The target is a bacterial RNA polymerase sigma-70 factor of the ECF subfamily.

Target sequence: MFEPERLYDLYFDTVYKVCFLYMKNPEDTKDMVQETFYQMLHKPFNYESDEKTKAWLIVCASNICKNNLKKWWKKQTVSYDEEIGNQVEMSTTDDYANDVYQSVMALEEKYSIPIYLYYYEGYSTIEIAKMLNSKPSTIQTRLAKAREILKMELE

Starting minibinder: MNKSLAIYAKIMSGEGSDRFIDFVERKLETSSKSNEESIADLELLRDTYRELGEDAAVAKLERIIRKFQ

Predicted starting complex, target first:
Amino acid sequence: MFEPERLYDLYFDTVYKVCFLYMKNPEDTKDMVQETFYQMLHKPFNYESDEKTKAWLIVCASNICKNNLKKWWKKQTVSYDEEIGNQVEMSTTDDYANDVYQSVMALEEKYSIPIYLYYYEGYSTIEIAKMLNSKPSTIQTRLAKAREILKMELE
Amino acid sequence: MNKSLAIYAKIMSGEGSDRFIDFVERKLETSSKSNEESIADLELLRDTYRELGEDAAVAKLERIIRKFQ
């Protein structure tokens, strides 16, 4: 049933990962996660199932992050913050499983979000297209391009 | 080896499997992992590719596993 604390504990990691794919740093990610769960608590919410709540949280987190990034662009007058784009793999020798995960997280969000939703969360391309307000063919193309980028990074 | 490695193998199924297996082999040859830990990682990958029907990847991984035994 709708128990906010239970749903928070259940889906915190998922929401965090989605927000991180957009924001690329822990501090902004934490802010977006906080806002996502704030909206679950304070918007009219018709709980139907845990799986539908998960999908709702992913869409909510995605929209919050997109809107935040748009606001950042609009407020930028001269500044160019190029540093954020360089999320190079950190651990190179101790935990290569983390290295491959970090490679996925470092992709541009137009690639990393479809990869994450398809492979990590198991959504179909049709479901992902609906969640992201996109076409299934666009999602298929983005998945193919993401796989190509990731394959080239294995060299 | 954990969920991340198995998921990445699925991402690299087909075209990318050969290159991903080479990547894992290189990392294991220079890692501090024991042979038992290395074999566990390789078996996870082999089982993942077996489920996907990637017979060439399975055969390649079985050859690599023998190097650590």
């Amino acid at each position: 049933m709708f128990e906010p604390e239970r749903l928070y504990d259940l889906y915190f990691d998922t929401v965090y990962k989605v927000c991180f794919l957009y924001m690329k740093n822990p501090e902004d990610t934490k802010d977006m996660v906080q806002e996502t769960f704030y909206q679950m608590l304070h918007k009219p919410f018709n709980y139907e199932s845990d799986e539908k709540t998960k999908a709702w949280l992913i869409v909510c987190a995605s929209n919050i992050c997109k809107n935040n990034l748009k606001k950042w662009w609009k407020k930028q007058t001269v500044s160019y913050d190029e540093e954020i784009g360089n999320q190079v793999e950190m651990s190179t020798t101790d935990d290569y499983a983390n290295d491959v995960y970090q490679s996925v997280m470092a992709l541009e969000e137009k690639y990393s979000i479809p990869i994450y939703l398809y492979y990590y969360e198991g959504y179909s391309t049709i479901e992902i297209a609906k969640m992201l307000n996109s076409k299934p063919s666009t999602i298929q193309t983005r998945l193919a391009k993401a796989r190509e980028i990731l394959k080239m990074e294995l060299e | 080896m954990n969920k991340s490695l198995a998921i990445y193998a699925k991402i690299m199924s087909g075209e990318g499997s050969d290159r991903f297996i080479d990547f894992v082999e290189r990392k294991l040859e220079t890692s501090s992992k024991s042979n038992e830990e290395s074999i566990a990682d390789l078996e996870l990958l082999r089982d993942t590719y077996r489920e996907l029907g990637e017979d060439a990847a399975v055969a390649k991984l079985e050859r690599i596993i023998r190097k650590f035994q």

None of these binders was made or tested, so every structure and binding effect described here is a prediction.

## Mutant 1: Tyr8→Val/Lys10→Glu/Val24→Glu

This mutant ranked far below the starting design, which remained the current lead. In the binder's first helix, Tyr8 had rested against the target's Val100, Val104, Leu150 and Leu154. The smaller valine lost Val104 and Leu150 while picking up Tyr96. Glu10 hydrogen-bonded to target Tyr119, but Glu24, in the second helix, only grazed target Tyr96. The binder shifted and its Ile11 left target Ile115 and Tyr119, so lost hydrophobic packing may have outweighed the new contacts.

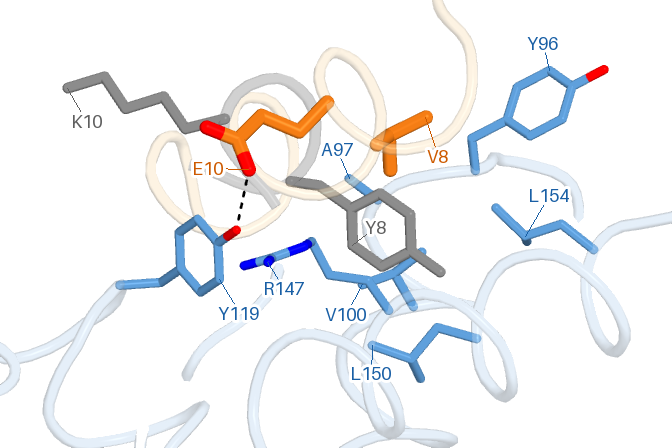
Tyr8→Val and Lys10→Glu near target Val100, Tyr119 and Leu150, with old side chains gray, new ones orange and target residues blue. The close-ups each come from a single predicted structure, whose polar contacts are dashed; the text goes by what most predictions agree on, which may be fewer bonds.

## Mutant 2: Met12→Gln

The modelled interface deteriorated sharply. From the loop after the first helix, Met12 had lain against the target's Arg147, Leu150, Lys151 and Leu154. With glutamine, the binder could not be placed reliably. The two side chains are similar in length, which suggests that a polar amide was poorly suited to these leucines and the nonpolar stems of arginine and lysine.

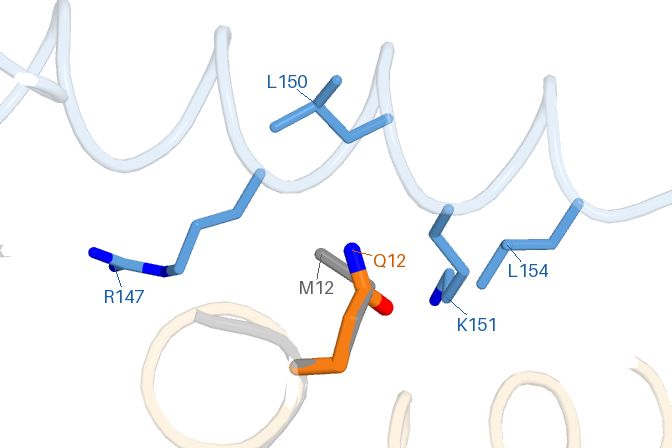
Met12→Gln overlaid on the earlier pose, beside target Arg147, Leu150, Lys151 and Leu154.

## Mutant 3: Ser4→Met/Ile7→Trp/Phe23→Trp

The ranking was essentially unchanged, and the replacements were not kept. Met4 settled against target Tyr101, which serine had only brushed. Trp7 extended isoleucine's contacts with target Tyr119 and Tyr120 to Val104 and Tyr116. In the second helix, Trp23 held on to target Val100 and Leu154 and added Tyr96 and Asp99. There was apparently room for larger side chains, though the extra contact brought no net benefit.

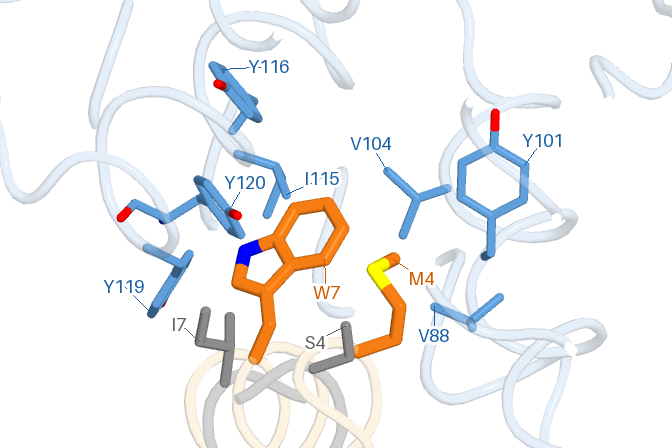
Ile7→Trp and Ser4→Met near target Tyr101, Tyr116, Tyr119 and Tyr120.

## Mutant 4: Leu5→Phe

This single replacement ranked much lower. Leu5, in the first helix, had fitted against the target's Tyr96 and Ala97, and phenylalanine left the binding position uncertain. Both residues are hydrophobic, so the likely problem was shape: a broad, rigid ring may not fit where a branched leucine did.

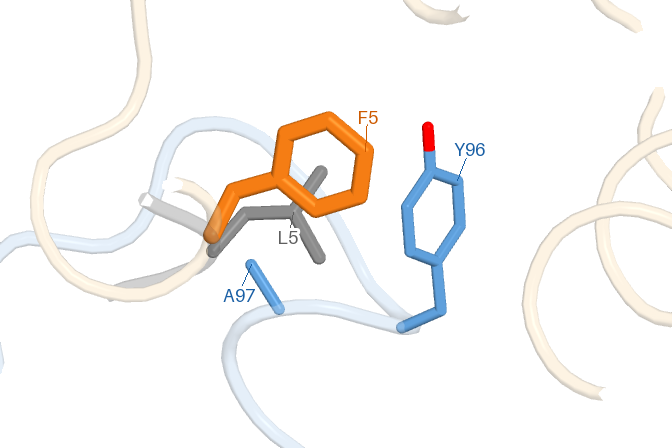
Leu5→Phe beside target Tyr96 and Ala97.

## Mutant 5: Glu15→Asp

The mutant ranked better and became the current lead. Loop residue Glu15 had formed a salt bridge with target Lys151. Aspartate, shorter by a methylene group, paired with both Lys151 and Arg147. Sharing its charge between these basic side chains probably outweighed its closeness to the target's negative Glu148.

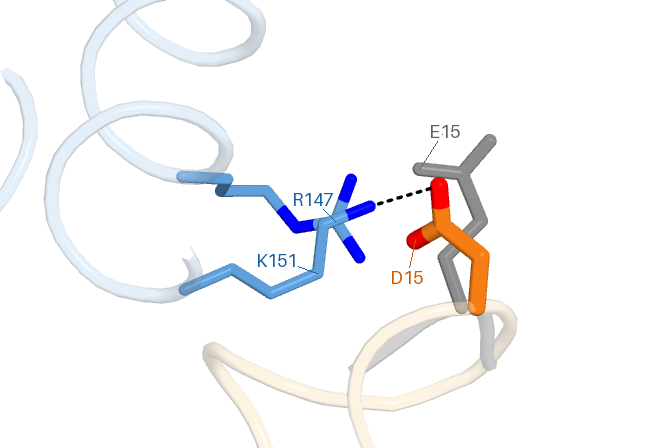
Glu15→Asp with target Arg147 and Lys151.

## Mutant 6: Ser4→Thr/Tyr8→Leu/Phe23→Arg

Together these ranked far worse than the current lead. Ser4 had touched target Ala97, while Tyr8 and Phe23 had both covered target Val100 and Leu154. No dependable binding arrangement emerged. Removing both rings and introducing a charge near that hydrophobic surface could explain this, although the individual effects could not be separated.

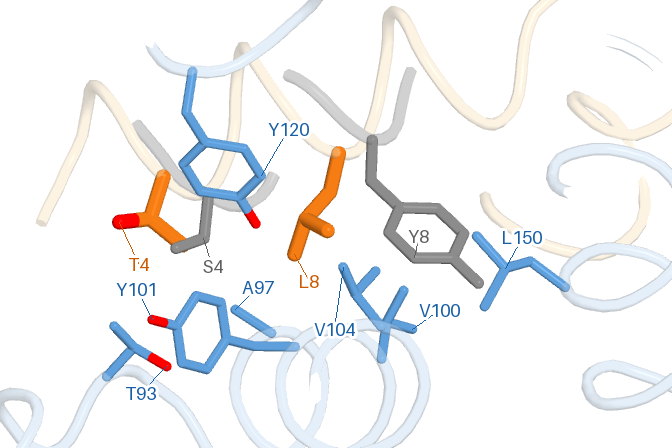
Tyr8→Leu and Ser4→Thr near target Ala97, Val100 and Leu150.

## Mutant 7: Ser13→Asp/Phe20→Val/Asp41→Tyr

A steep drop in rank followed. The backbone of loop residue Ser13 had hydrogen-bonded to target Arg147, Phe20 had leaned on target Leu154 from the second helix, and Asp41 had hydrogen-bonded to target Tyr96 from the third. The mutant's placement was unreliable, and any of these widely spaced changes might have been responsible.

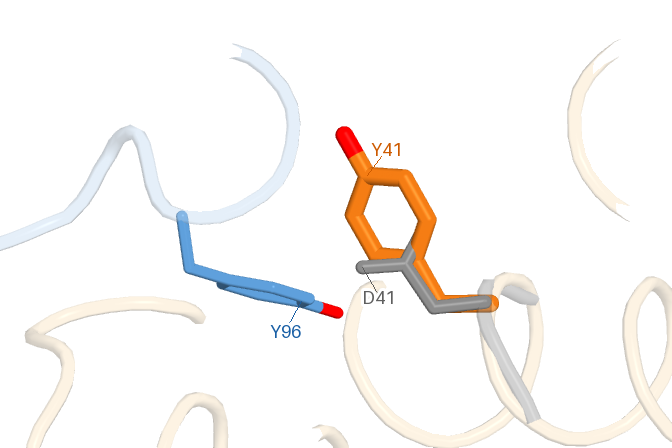
Asp41→Tyr overlaid on the earlier pose, beside target Tyr96.

## Mutant 8: Lys10→Phe/Phe23→Leu/Val24→Ile

This combination also ranked much worse. Lys10 had lain along target Tyr119, Phe23 against target Tyr96, Val100 and Leu154, and Val24 against that same Tyr96. Although the new residues were all hydrophobic, the model found no convincing complex. Leucine may have covered too little of the surface under the Phe23 ring, but it was not tried alone.

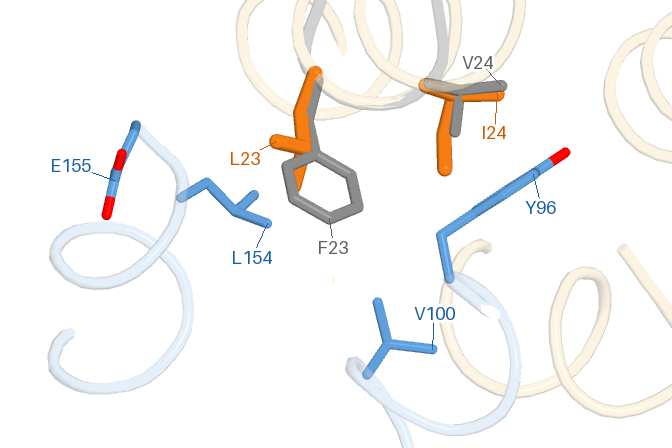
Phe23→Leu and Val24→Ile overlaid on the earlier pose, near target Tyr96, Val100 and Leu154.

## Mutant 9: Met1→Ile/Leu5→Ser/Asp41→Pro

The modelled interface deteriorated markedly. The N-terminal Met1 and Leu5 had both contacted target Ala97, and neither replacement did, though Ser5 still met target Tyr96. Proline could not reproduce Asp41's hydrogen bond to that tyrosine, and binder Leu28 also drew away from it. New salt bridges, from binder Lys27 and Lys33 to target Asp99 and Asp94 respectively, apparently did not make up for these losses.

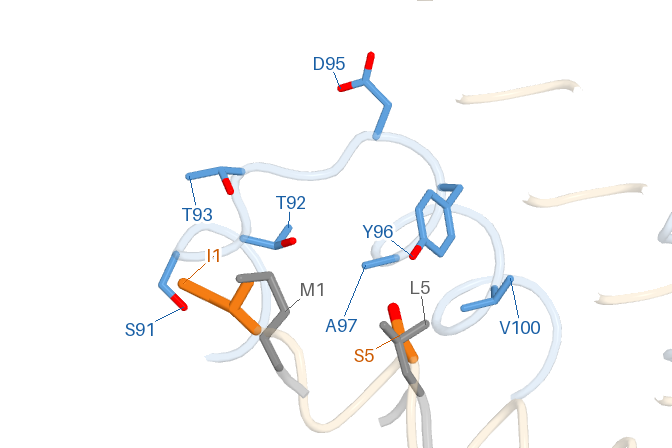
Leu5→Ser and Met1→Ile near target Ser91, Tyr96 and Ala97.

## Mutant 10: Tyr8→Asn/Met12→Phe/Phe23→Tyr

This mutant ranked higher, and all its replacements passed into the current lead. Asn8 gave up most of tyrosine's hydrophobic contacts, but stayed against target Val100 and hydrogen-bonded to the backbone of target Ala97. Phe12 kept methionine's contacts with target Leu150, Lys151 and Leu154, trading Arg147 for Val100. Tyr23 left Val100 but remained on target Tyr96 and Leu154, and gained a hydrogen bond to target Asp99.

The changes may have been complementary, with the ring at position 12 covering surface vacated by Tyr8. That could explain why shrinking residue 8 was tolerated here but not in mutants 1 and 6, which retained Met12.

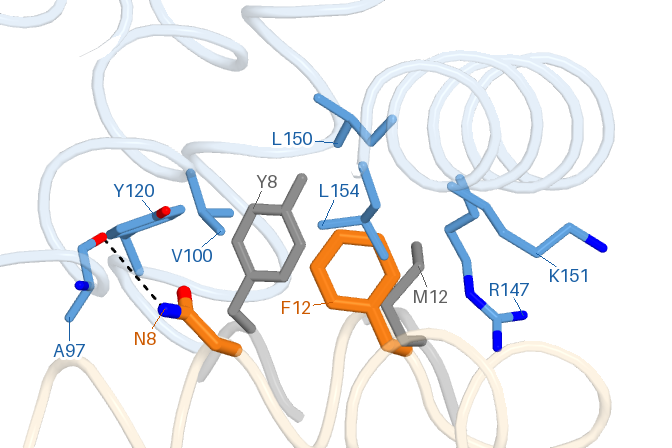
Met12→Phe and Tyr8→Asn near target Ala97, Val100, Leu150 and Leu154.

## Mutant 11: Ser4→Gln/Arg19→Val/Leu44→Val

The modelled interface improved, and this became the current lead. Gln4 made fuller contact with target Ala97 than serine had. In the second helix, Val19 gave up arginine's hydrogen bonds to the target backbone at Lys151 and Leu154, but nestled against both residues and Glu155. Binder Arg26 now bonded to the Leu154 backbone. Residue 44, in the third helix, had no lasting target contact before or after. Removing a positive charge beside Lys151 may have helped, though its share is unknown.

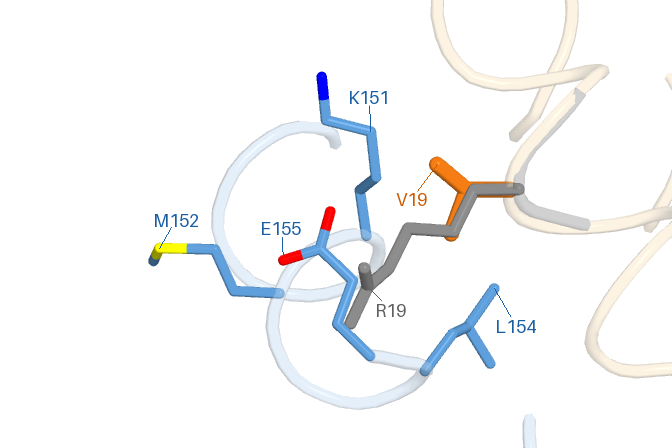
Arg19→Val beside target Lys151, Leu154 and Glu155.

## Mutant 12: Gln4→His/Asn8→Trp/Ser31→Glu

The result ranked far lower. His4 left target Ala97 and only skimmed Tyr120. Trp8 exchanged asparagine's backbone hydrogen bond for one to target Tyr120, and lay against Ala97, Val100 and Tyr101. Loop residue 31, previously free, now bonded to the target backbone at Asp95 and Tyr96. However, binder Leu5 lost target Ala97 and Ile11 lost target Tyr120, hinting that the bulky tryptophan disturbed the seating of the first helix.

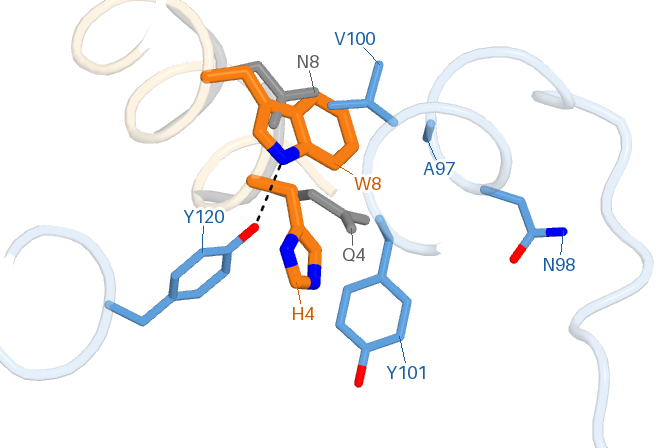
Asn8→Trp and Gln4→His near target Ala97, Val100, Tyr101 and Tyr120.

## Mutant 13: Gln4→His/Phe12→Met/Thr48→Val

These replacements ranked much worse as well. His4 moved from target Ala97 to Tyr101, and residue 48, in the third helix, stayed clear of the target. Met12 retained target Leu150, Lys151 and Leu154 but missed Val100. Methionine had served alongside Tyr8, so it may have been insufficient beside the smaller Asn8. His4, shared with the previous mutant, could equally have been at fault.

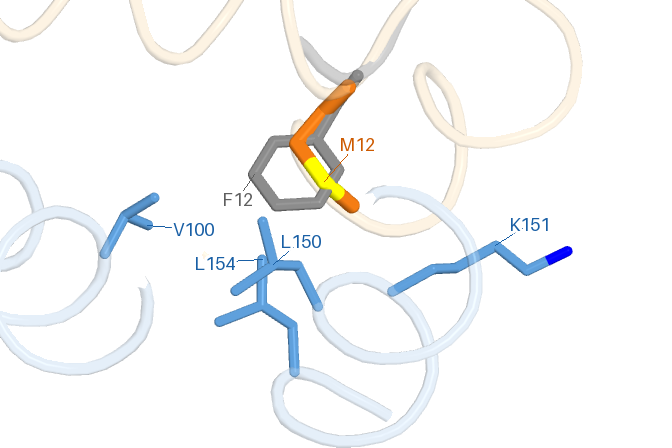
Phe12→Met with target Val100, Leu150, Lys151 and Leu154.

## Mutant 14: Met1→Leu/Ile11→Thr/Phe20→Leu

The ranking fell a long way, and the current lead stood. Met1 had no stable contact to lose by this stage. Ile11, in the first helix, had sat against target Tyr119 and Tyr120 with its backbone bonded to Arg147, and Phe20 had covered target Leu154. The mutant could not be positioned with confidence, plausibly because threonine and leucine offered less nonpolar surface.

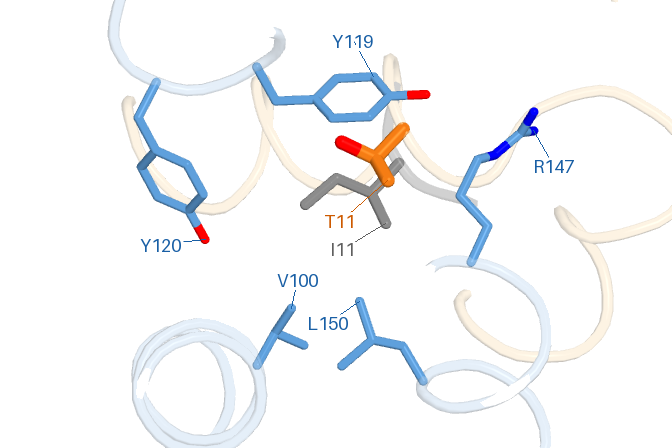
Ile11→Thr overlaid on the earlier pose, near target Tyr119, Tyr120 and Arg147.

## Mutant 15: Gln4→Arg/Lys10→Leu/Tyr23→Leu

This mutant ranked far beneath the current lead. Gln4 had contacted target Ala97, Lys10 target Tyr119, and Tyr23 target Asp99 and Leu154. No trustworthy complex was obtained. Leucine cannot supply tyrosine's hydrogen bond to Asp99, but this mutant resembled mutant 8 in losing both Lys10 and the ring at 23, so either loss could have mattered.

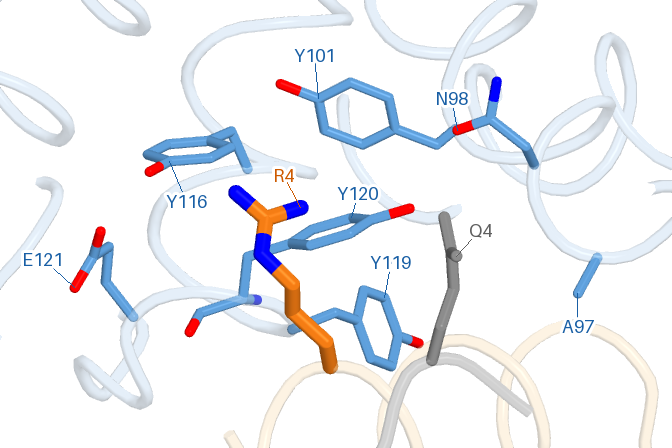
Gln4→Arg overlaid on the earlier pose, near target Ala97 and Tyr101.

## Mutant 16: Ile11→Val/Phe12→Trp/Ser13→Trp

The modelled interface deteriorated severely. Ile11 and Ser13 had hydrogen-bonded to target Arg147, while Phe12 between them had fitted against target Val100, Leu150, Lys151 and Leu154. The binder no longer had a well-defined position. Adjacent tryptophans may have overcrowded the loop, and valine offered less surface for the target tyrosines beside residue 11.

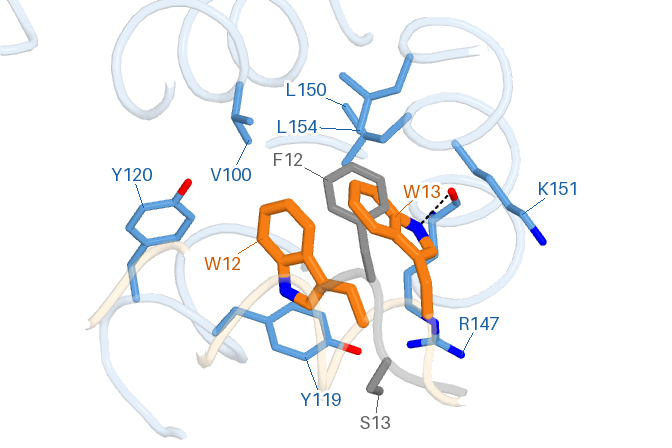
Phe12→Trp and Ser13→Trp near target Val100, Arg147, Leu150 and Leu154.

## Mutant 17: Gln4→Arg/Ile7→Ala/Tyr23→Glu

The mutant ranked far worse. Arg4 kept target Ala97 and formed a salt bridge with target Glu89, but approached the target's positive Lys17. Ala7 still touched target Tyr119 and Tyr120, with a much smaller side chain. Glu23 stayed on target Leu154 but lost the hydrogen bond to Asp99, a residue it would tend to repel. Binder Arg26 also released the Leu154 backbone. Reduced packing and mismatched charges probably outweighed the gains.

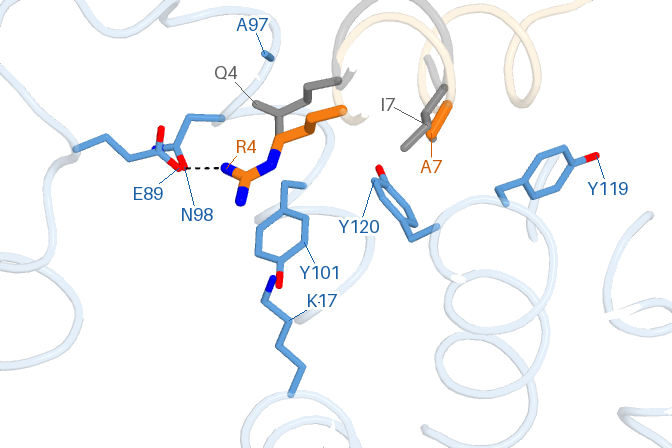
Gln4→Arg and Ile7→Ala near target Lys17, Glu89, Tyr119 and Tyr120.

## Mutant 18: Phe12→His/Tyr23→Thr/Arg26→Asn

This one ranked worse, though less drastically, and was not kept. His12 preserved phenylalanine's contacts except target Lys151. Thr23 lost the bond to target Asp99 and scarcely reached Leu154, while Asn26 gave up arginine's bond to the Leu154 backbone. The second helix appeared to have loosened its hold, with histidine's ring perhaps standing in partly for phenylalanine.

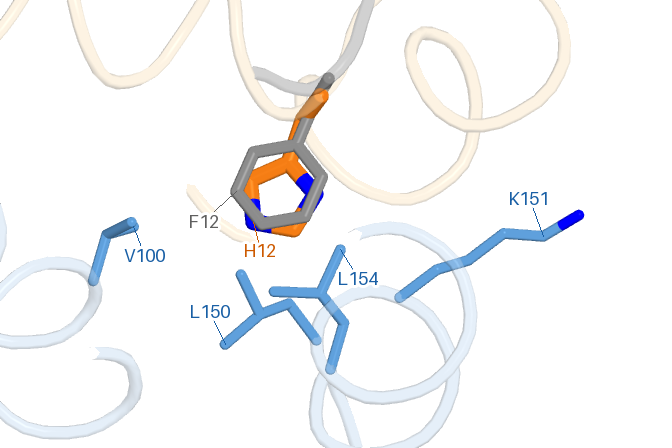
Phe12→His with target Val100, Leu150, Lys151 and Leu154.

## The resulting design

Mutant 11 was the best overall, ranking far above the start with a confidently predicted interface. It carried Ser4→Gln/Tyr8→Asn/Met12→Phe/Glu15→Asp/Arg19→Val/Phe23→Tyr/Leu44→Val.

Final sequence: MNKQLAINAKIFSGDGSDVFIDYVERKLETSSKSNEESIADLEVLRDTYRELGEDAAVAKLERIIRKFQ

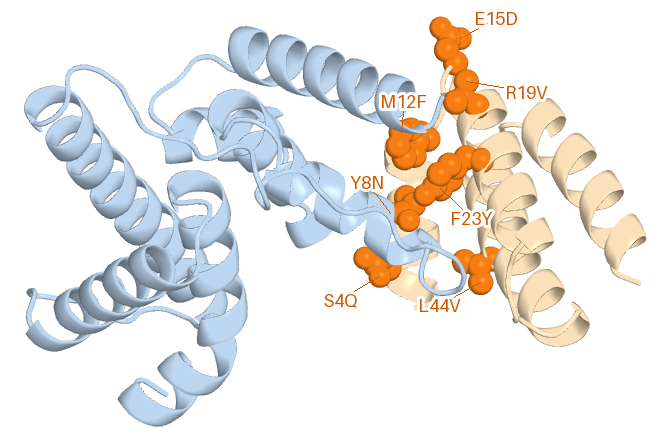
The whole final complex, with the target pale blue, the binder pale orange and side chains that differ from the start as orange spheres.

## What this target wants

The predictions favored hydrophobic cover for the target's Val100, Leu150 and Leu154, supplied by binder Phe12 with support from Val19, Phe20 and Tyr23. Binder Leu5, Val24, Lys27 and Leu28 gathered around target Tyr96, while Ile7, Lys10 and Ile11 offered nonpolar surface to target Tyr119, the isoleucines also reaching Tyr120.

The favored polar groups had nearby partners on the target: Asn8 with the Ala97 backbone, Ser13 with Arg147, Tyr23 with Asp99, Arg26 with the Leu154 backbone and Asp41 with Tyr96. Aspartate ranked above glutamate at binder position 15, although its salt bridges were not among the final model's steady contacts.

The clearest replacements to avoid were glutamine at binder position 12 and phenylalanine at 5, each tried alone. Less directly, the predictions favored keeping an aromatic ring at 23, retaining Ile11 and Phe20, pairing Asn8 with Phe12, and avoiding bulk at 13. Extra contacts or salt bridges did not reliably raise the ranking, particularly when existing packing was lost.